Student: The target is dihydropteroate synthase, a folate-pathway enzyme from Gammaproteobacteria. Its sequence, possibly a single domain, is: MQLISLPKQILQCGQLQLDLSQPHVMGILNVTPESFSDGGKHNQLDQAVDHALSMIEQGATIIDIGGESTRPGASEVAVEEEVRRVVPVVEALSHHNIILSIDTSQPEVIRAAKAAGAHIWND

The starting design is an 82-residue minibinder: QSRMALILSVPVPVGDGTYYFVVVAPIDLPGLGSLTAEEIAEALRDELAEAVRELRESPERGAVELDADAFRDAIRRVLARR

The two are predicted to dock like this:
């Protein structure tokens, strides 16, 4: 569990505002091949989007997108592959008025995701 | 597979200013997203008060270890009453 100090309670996320004076629910979306039942084939993007929309319907106000597994023993992923997994999902979700957080340790991934419409870097 | 985390902001007076400490609690409970902010704040009142007290006693620390199990149990009790 992490604690991060912020200078103010409201974070501007494009045209959206994140009011941190209230609790929020973050939906965690892993876009790795092992996270999909069909092995990451043609409908992987559609499955990710449907999953995120389901979490929004369940009350999530933030979707946190990760292209590299955080599980112990998970393989490292090349930056180019991480971008390829994350950016299409960000583009698809950017039209849904939802705050998008990117779970990455790679500055290149967050730059590409922010260009596609992401708002928060979750490092 | 759906996984959820609770995001909380804890205001802490430090000197003549206020810092906002953001807590990310991985609480994977069915129905968490159906709770209002008021329900979550009431459920976690004691845990948040303890966190504020600890931050005030050692504000120079960059992190405070929180009892994630206590947070989870408090939320579970509220969900069970619905």
């Amino acid at each position: 569990m992490q604690l991060i100090s912020l200078p103010k309670q409201i974070l501007q996320c494009g045209q959206l505002q994140l009011d941190l004076s209230q609790p929020h629910v973050m939906g965690i979306l892993n876009v790795t091949p092992e996270s999909f039942s069909d092995g990451g084939k043609h409908n992987q993007l559609d499955q990710a989007v449907d999953h995120a929309l389901s979490m929004i319907e369940q009350g999530a106000t933030i979707i946190d997108i990760g292209g590299e597994s955080t599980r112990p023993g998970a393989s490292e992923v090349a930056v180019e592959e991480e971008v390829r997994r994350v950016v299409p999902v960000v583009e698809a979700l950017s039209h849904h008025n939802i705050i998008l957080s990117i779970d990455t340790s790679q500055p290149e991934v967050i730059r590409a995701a922010k260009a596609a419409g992401a708002h928060i870097w979750n490092d | 597979q759906s996984r959820m985390a609770l995001i909380l902001s804890v205001p802490v007076p430090v000197g003549d200013g206020t810092y906002y400490f953001v807590v990310v609690a991985p609480i994977d409970l069915p129905g968490l997203g159906s709770l209002t902010a008021e329900e979550i704040a009431e459920a976690l009142r004691d845990e948040l008060a303890e966190a504020v007290r600890e931050l005030r006693e050692s504000p120079e620390r960059g992190a405070v270890e929180l009892d994630a199990d206590a947070f989870r149990d408090a939320i579970r009790r509220v969900l069970a009453r619905r």

Where is the site?

Tutor: It spans the target's N-terminal segment, nearby strands and loops, and the end of a helix. The starting binder has no reliable placement there. All structures and binding effects here are computed, not measured.

Student: What do the binder mutations L8F and G33P do in the first trial?

Tutor: Their predicted effect is positive, and both enter the working design. The binder now has a credible pose, with F8 on its first strand lying against the target's P23. Its loop residue P33 makes no lasting contact. Aromatic rings suit proline surfaces, but either mutation could be responsible.

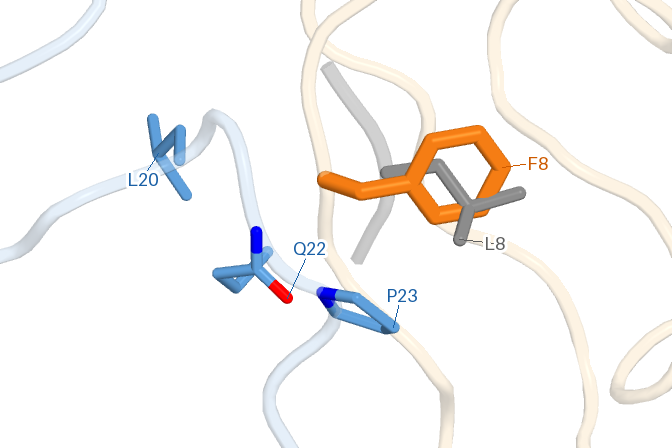
L8F near the target's L20, Q22 and P23, with the old side chain gray, the new one orange and target residues blue. Only one of the repeated predictions is pictured each time, with dashes for its possible hydrogen bonds; some don't hold up in repeat predictions, and the text doesn't count them.

Student: And S9M, on the same strand?

Tutor: The predicted effect is strongly negative. The binder's S9 hydrogen-bonds to the target's Q9 and L20 backbone. Methionine is longer and has no hydroxyl, which may explain why the pose becomes unreliable.

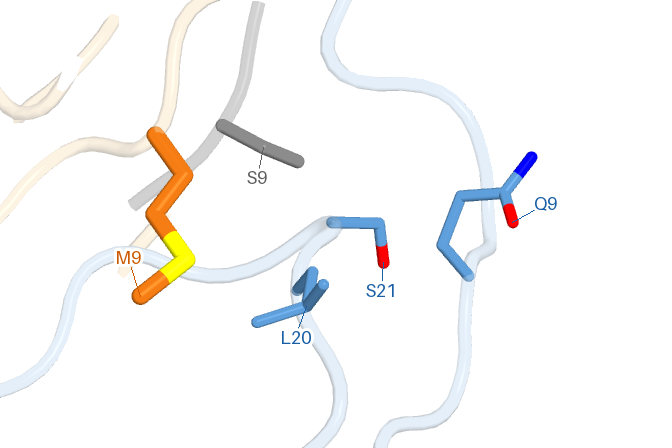
S9M with the target's Q9, L20 and S21.

Student: What about L48Q, in the binder's first helix?

Tutor: The predicted effect is neutral, so leucine stays. It only grazes the target's L3, and glutamine finds no regular partner. Contacts elsewhere are both gained and lost.

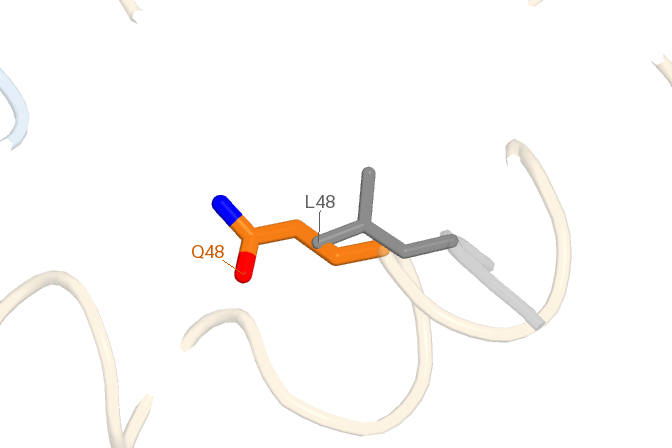
L48Q, with the old binder laid onto the new pose and no target residue close enough to draw.

Student: How do M4Y, A5E, A41L and V64A fare together?

Tutor: The predicted effect is positive, and all four are kept. The binder's Y4 adds the target's G27 to methionine's contacts with V25 and M55. Its E5 retains a backbone bond to the target's M26 and lies against M26 and I28, though near the like-charged D64. The binder's L41 reaches the target's P23, H24 and V25, while its A64 loses a backbone bond to the target's L3. Better hydrophobic coverage may help, but no mutation can be credited alone.

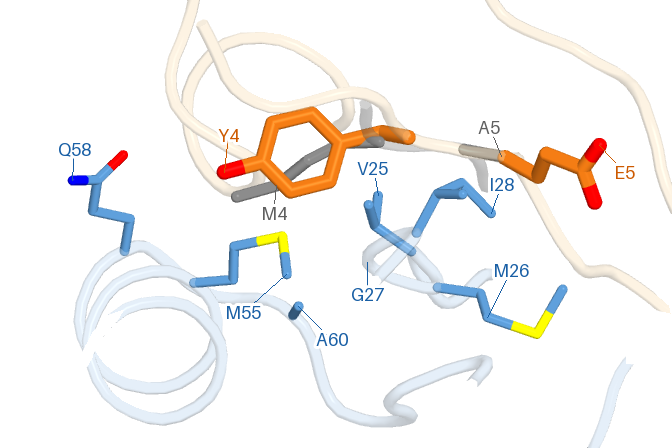
M4Y and A5E with the target's V25, M26, I28 and M55.

Student: What happens with I7V and A63V?

Tutor: Their predicted effect is negative. The binder's I7 pairs backbones with the target's H24 and touches M26, while its loop residue A63 rests on the target's M1. The variant cannot be placed reliably, leaving the cause open.

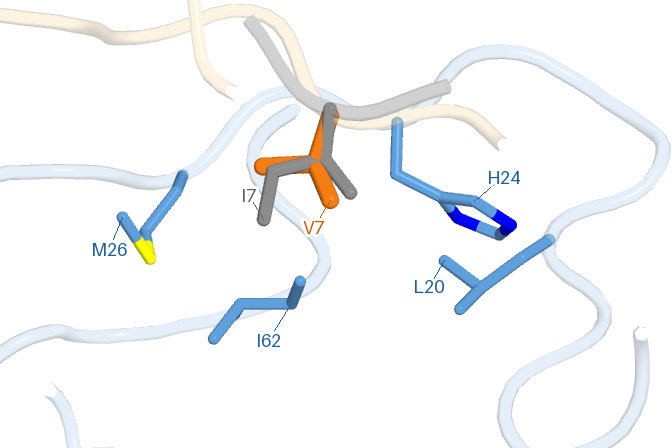
I7V with the target's L20, H24, M26 and I62.

Student: And V24Y with L48P?

Tutor: The predicted effect is negative by a wide margin, and no dependable pose emerges. In the working design, the binder's V24 pairs backbones with the target's Q2, and its L48 touches the target's P23. Tyrosine might crowd the strand pairing, or proline might disrupt the helix.

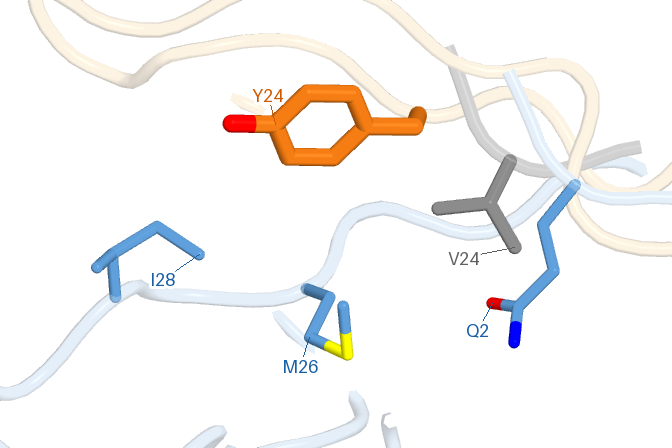
V24Y, laid onto the earlier design's pose, with the target's Q2, M26 and I28.

Student: What does F21D do on the binder's second strand?

Tutor: It has a positive predicted effect and joins the working design. Phenylalanine only brushes the target's L3, I4 and S5, whereas aspartate hydrogen-bonds to S5 and touches Q2. The binder's V22 and V24 also gain backbone bonds to the target's L3 and M1. A small polar residue seems to let these strands pair more fully.

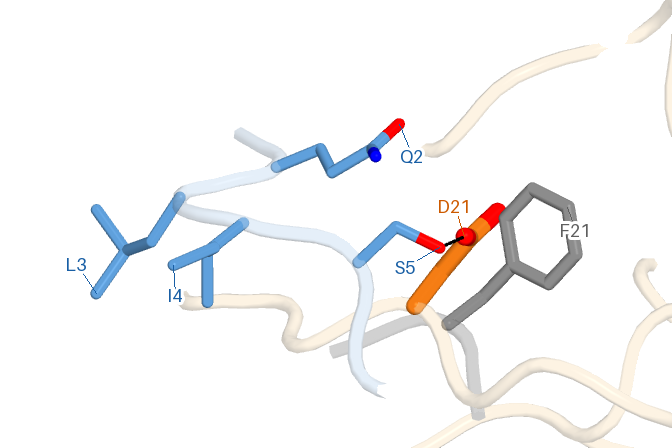
F21D with the target's Q2, L3, I4 and S5.

Student: How about R45M, in the first helix?

Tutor: Here the predicted effect is negative. Arginine has no consistent target partner, while methionine reaches the target's P23. The binder's Y19 loses contact with the target's S5, but the contacts do not clearly explain the result.

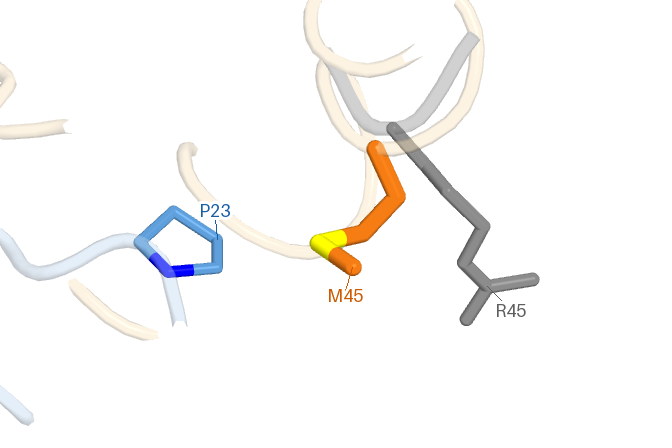
R45M beside the target's P23.

Student: And R45M combined with A64I?

Tutor: The negative predicted effect is large. Methionine again meets the target's P23, and the binder's I64 just brushes the target's I4, while its A63 leaves the target's M1. Since R45M alone costs less, the bulkier loop residue probably adds to the harm.

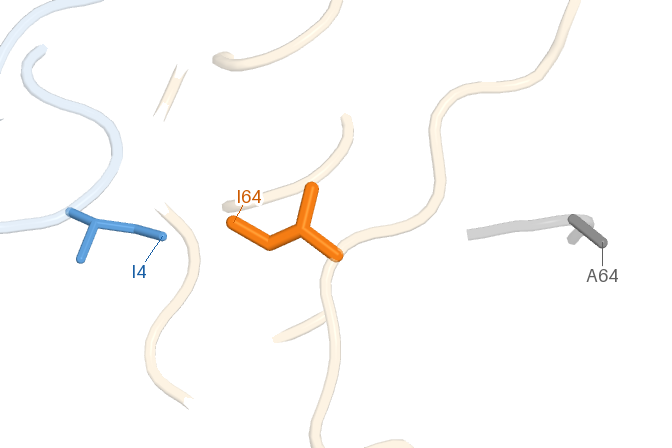
A64I near the target's I4, with the old binder laid onto the new pose.

Student: What comes of Y4F and E38R?

Tutor: The predicted effect is positive, and both are carried forward. The binder's F4 keeps the target's V25 but gives up G27, M55 and a hydrogen bond to Q58. In the binder's helix, E38 hardly reaches the target, whereas R38 hydrogen-bonds to the backbones of the target's E57 and Q58 and lies against Q58 and G59. Arginine suits the exposed carbonyls at a helix end, though this trial cannot separate the two mutations.

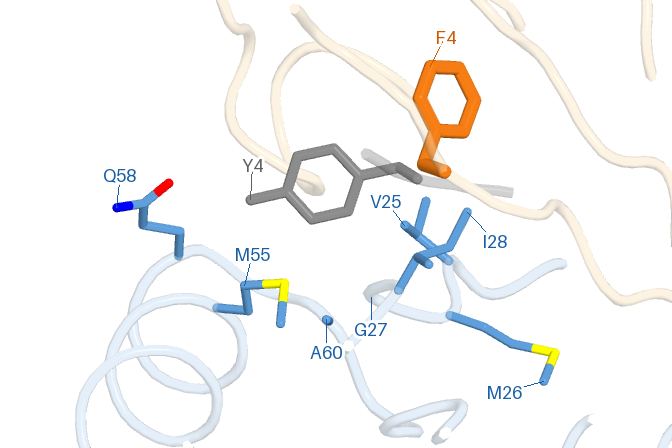
Y4F with the target's V25, G27, M55 and Q58.

Student: What about E5A, I7V, V22P and A63V?

Tutor: Together they have a strongly negative predicted effect. The binder's A5 loses glutamate's contact with the target's I28 and its hydrogen bond to N122. The binder's P22, lacking an amide hydrogen, loses the backbone pairing with the target's L3 and I4. Its V7 keeps isoleucine's partners and adds the target's I62, while its V63 leaves the target's M1. Broken strand pairing is one plausible cause.

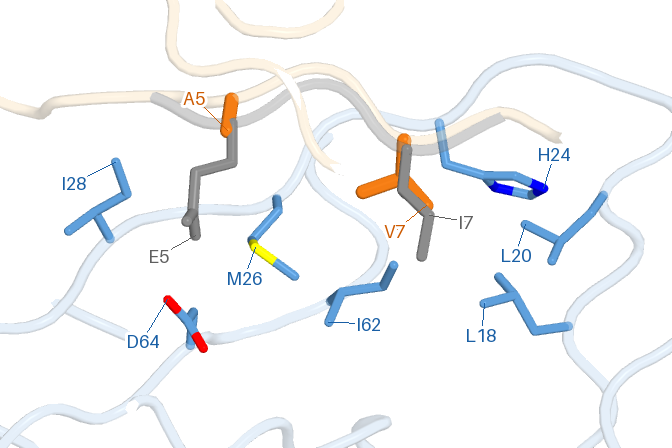
I7V and E5A with the target's H24, M26, I28 and I62.

Student: And F4M with S9F?

Tutor: The predicted effect is sharply negative. The binder's M4 adds the target's M55 and Q58, and its F9 meets the target's L18, L20 and H24. However, serine's hydrogen bonds disappear and the pose moves. As with S9M, a large nonpolar residue seems a poor substitute.

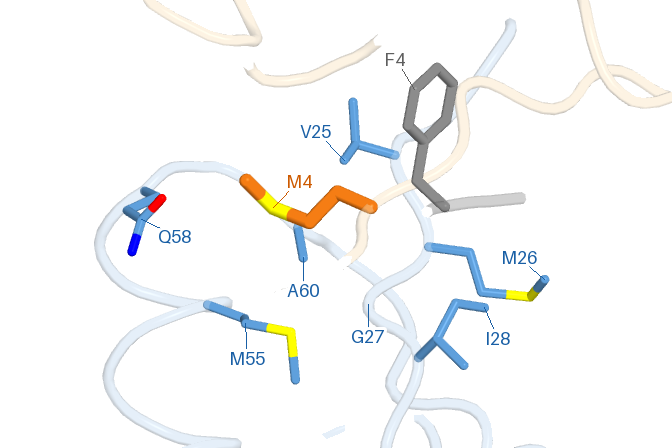
F4M with the target's V25, M55 and Q58.

Student: What does Y20D do?

Tutor: It has a large negative predicted effect. The binder's Y20 pairs backbones with the target's L6 and lies along P7, K8 and Q9. Aspartate holds none of these, and the binder repositions. The ring probably helps anchor the second strand.

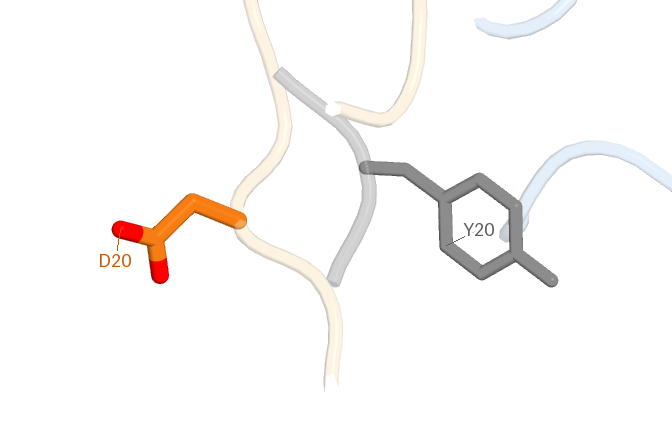
Y20D, with the old binder laid onto the new pose and no target residue near enough to show.

Student: How do R38A and R45M fare?

Tutor: Their predicted effect is strongly negative. The binder's A38 keeps the backbone bond to the target's Q58 but loses arginine's other contacts, and its M45 again touches the target's P23. The drop exceeds that of R45M alone in an earlier working design, suggesting that the R38 side chain matters.

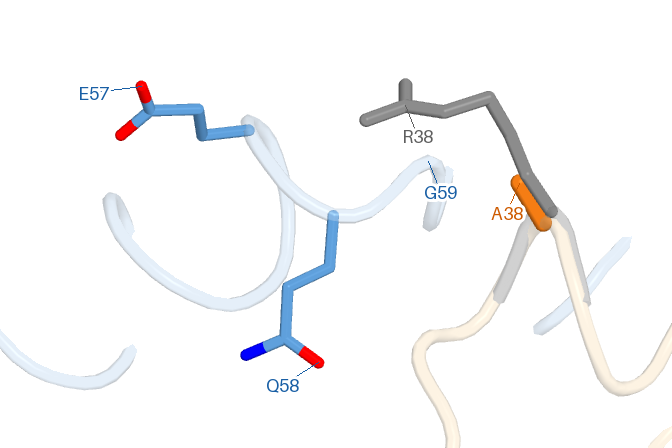
R38A with the target's E57, Q58 and G59.

Student: And F4Y with Y20D?

Tutor: The predicted effect is heavily negative. The binder's Y4 regains the target's G27, M55 and the hydrogen bond to Q58, but its D20 is again without a partner. Y20D is already costly alone, so this says little against tyrosine at position 4.

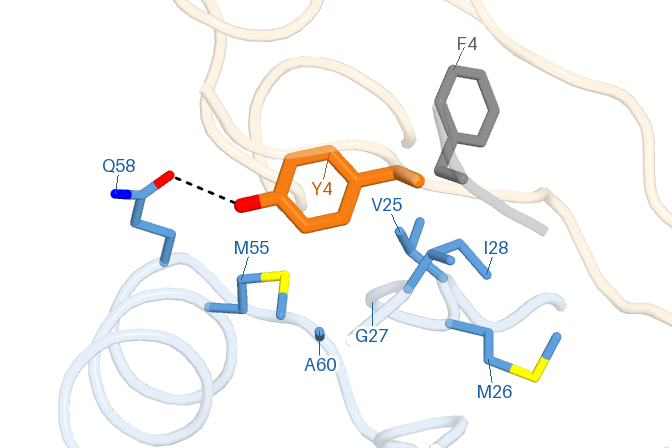
F4Y with the target's V25, G27, M55 and Q58.

Student: What about I7L and D21Y?

Tutor: A large negative effect is predicted. The binder's L7 keeps isoleucine's contacts. Its Y21 touches the target's L3 and S5 but loses the hydrogen bond to S5, and the backbone bonds gained with F21D vanish. That points to the aromatic at position 21, without clearing I7L.

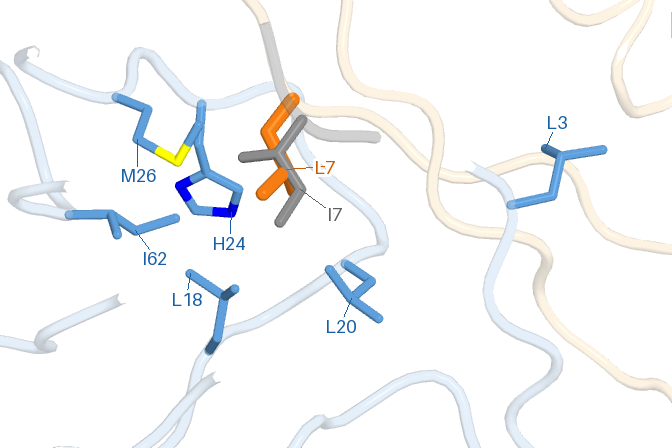
I7L with the target's L20, H24, M26 and I62.

Student: What follows from E5L, Y19E, D21R and V22P?

Tutor: The predicted effect is very negative. The binder's L5 keeps the target's M26 and I28 but loses N122. Its E19 trades contact with the target's L6 and P7 for a hydrogen bond to S5, and its R21 only grazes the target's I4. Proline at binder position 22 again removes backbone pairing, and the pose changes. Any of these could contribute.

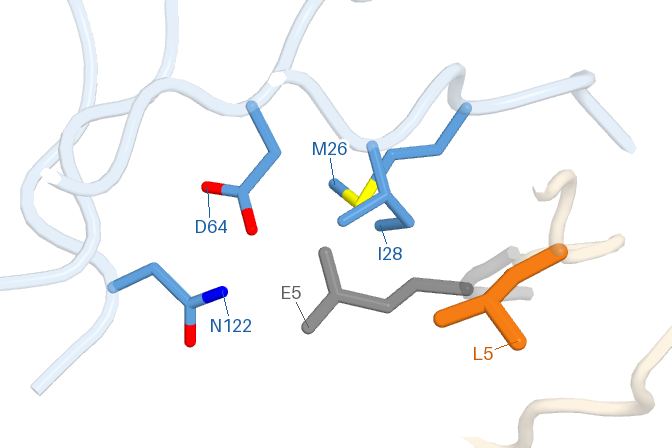
E5L with the target's M26, I28, D64 and N122.

Student: And E5W with V22T?

Tutor: Their predicted effect is strongly negative. The binder's W5 touches the target's M26 and I28 but loses the bond to N122. Its T22 loses valine's backbone pairing and its contacts with the target's I4, L6 and L20. Threonine is similar in shape, so its polarity may be the problem on that hydrophobic patch.

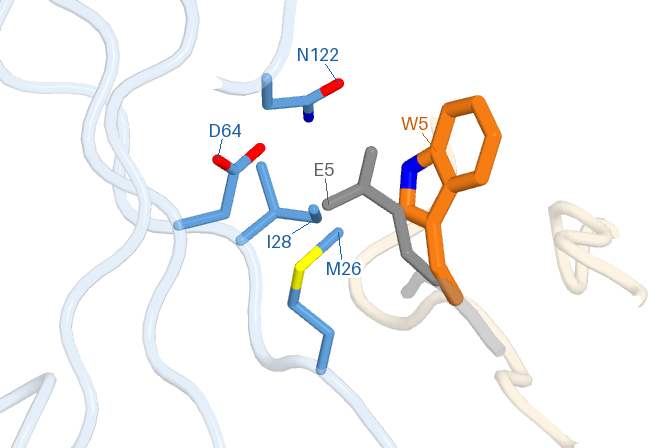
E5W with the target's M26, I28, D64 and N122.

Student: How do Y20W and D21N fare?

Tutor: The predicted effect is negative. The binder's W20 keeps the backbone bond to the target's L6 but moves off P7 toward L20 and S21. Its N21 still hydrogen-bonds to the target's S5, yet its V22 loses the backbone bond to the target's L3. Either mutation may disturb the strand's fit.

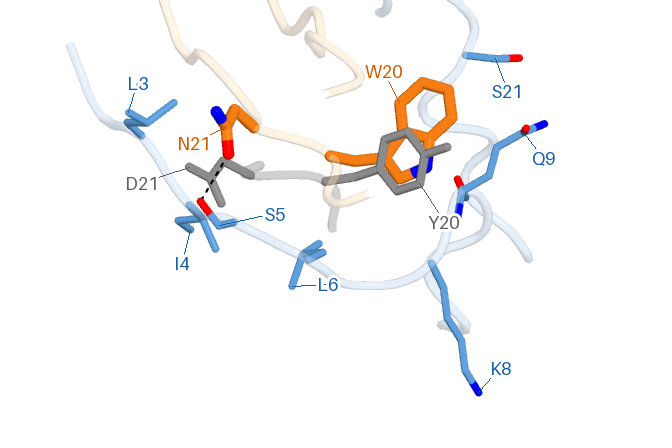
Y20W and D21N with the target's L3, S5, L6, K8 and Q9.

Student: Which design is best overall?

Tutor: The working design from the Y4F and E38R trial, which is predicted to be far better than the start and has a confidently modelled interface. It carries M4F, A5E, L8F, F21D, G33P, E38R, A41L and V64A: QSRFELIFSVPVPVGDGTYYDVVVAPIDLPGLPSLTAREILEALRDELAEAVRELRESPERGAAELDADAFRDAIRRVLARR

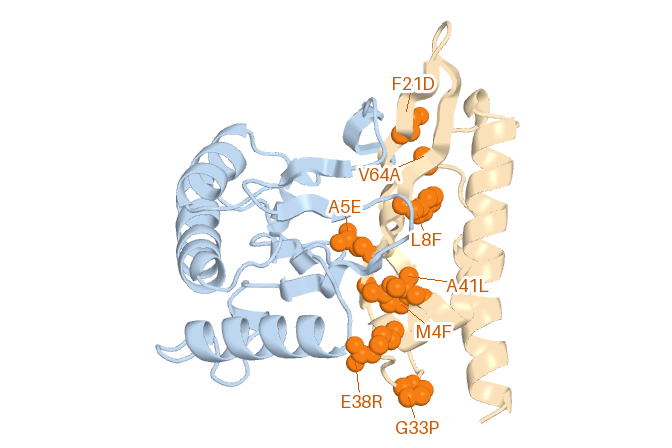
The whole final complex, with the target pale blue, the binder pale orange and side chains that differ from the start as orange spheres.

Student: So what does this target want from a binder?

Tutor: The predictions favor two paired strands backed by a helix. The binder's first strand pairs with the target's H24 and M26. It appears to suit an aromatic at position 4, isoleucine at 7, phenylalanine at 8 and a small hydrogen-bonding serine at 9. Glutamate at 5 reaches the target's N122 despite nearby acidic residues, though it is never changed alone.

The second strand runs along the target's N-terminal segment. There the predictions favor tyrosines at binder positions 19 and 20, aspartate at 21 and valines at 22 and 24. In the helix, they favor arginine at 38 against the target's helix end and leucine at 41 over the target's P23 to V25.

They disfavor bulky nonpolar residues at binder position 9, aspartate at 20 and methionine at 45. With less certainty, they also argue against aromatics at 21, proline or threonine at 22, and extra contacts gained at the cost of backbone pairing.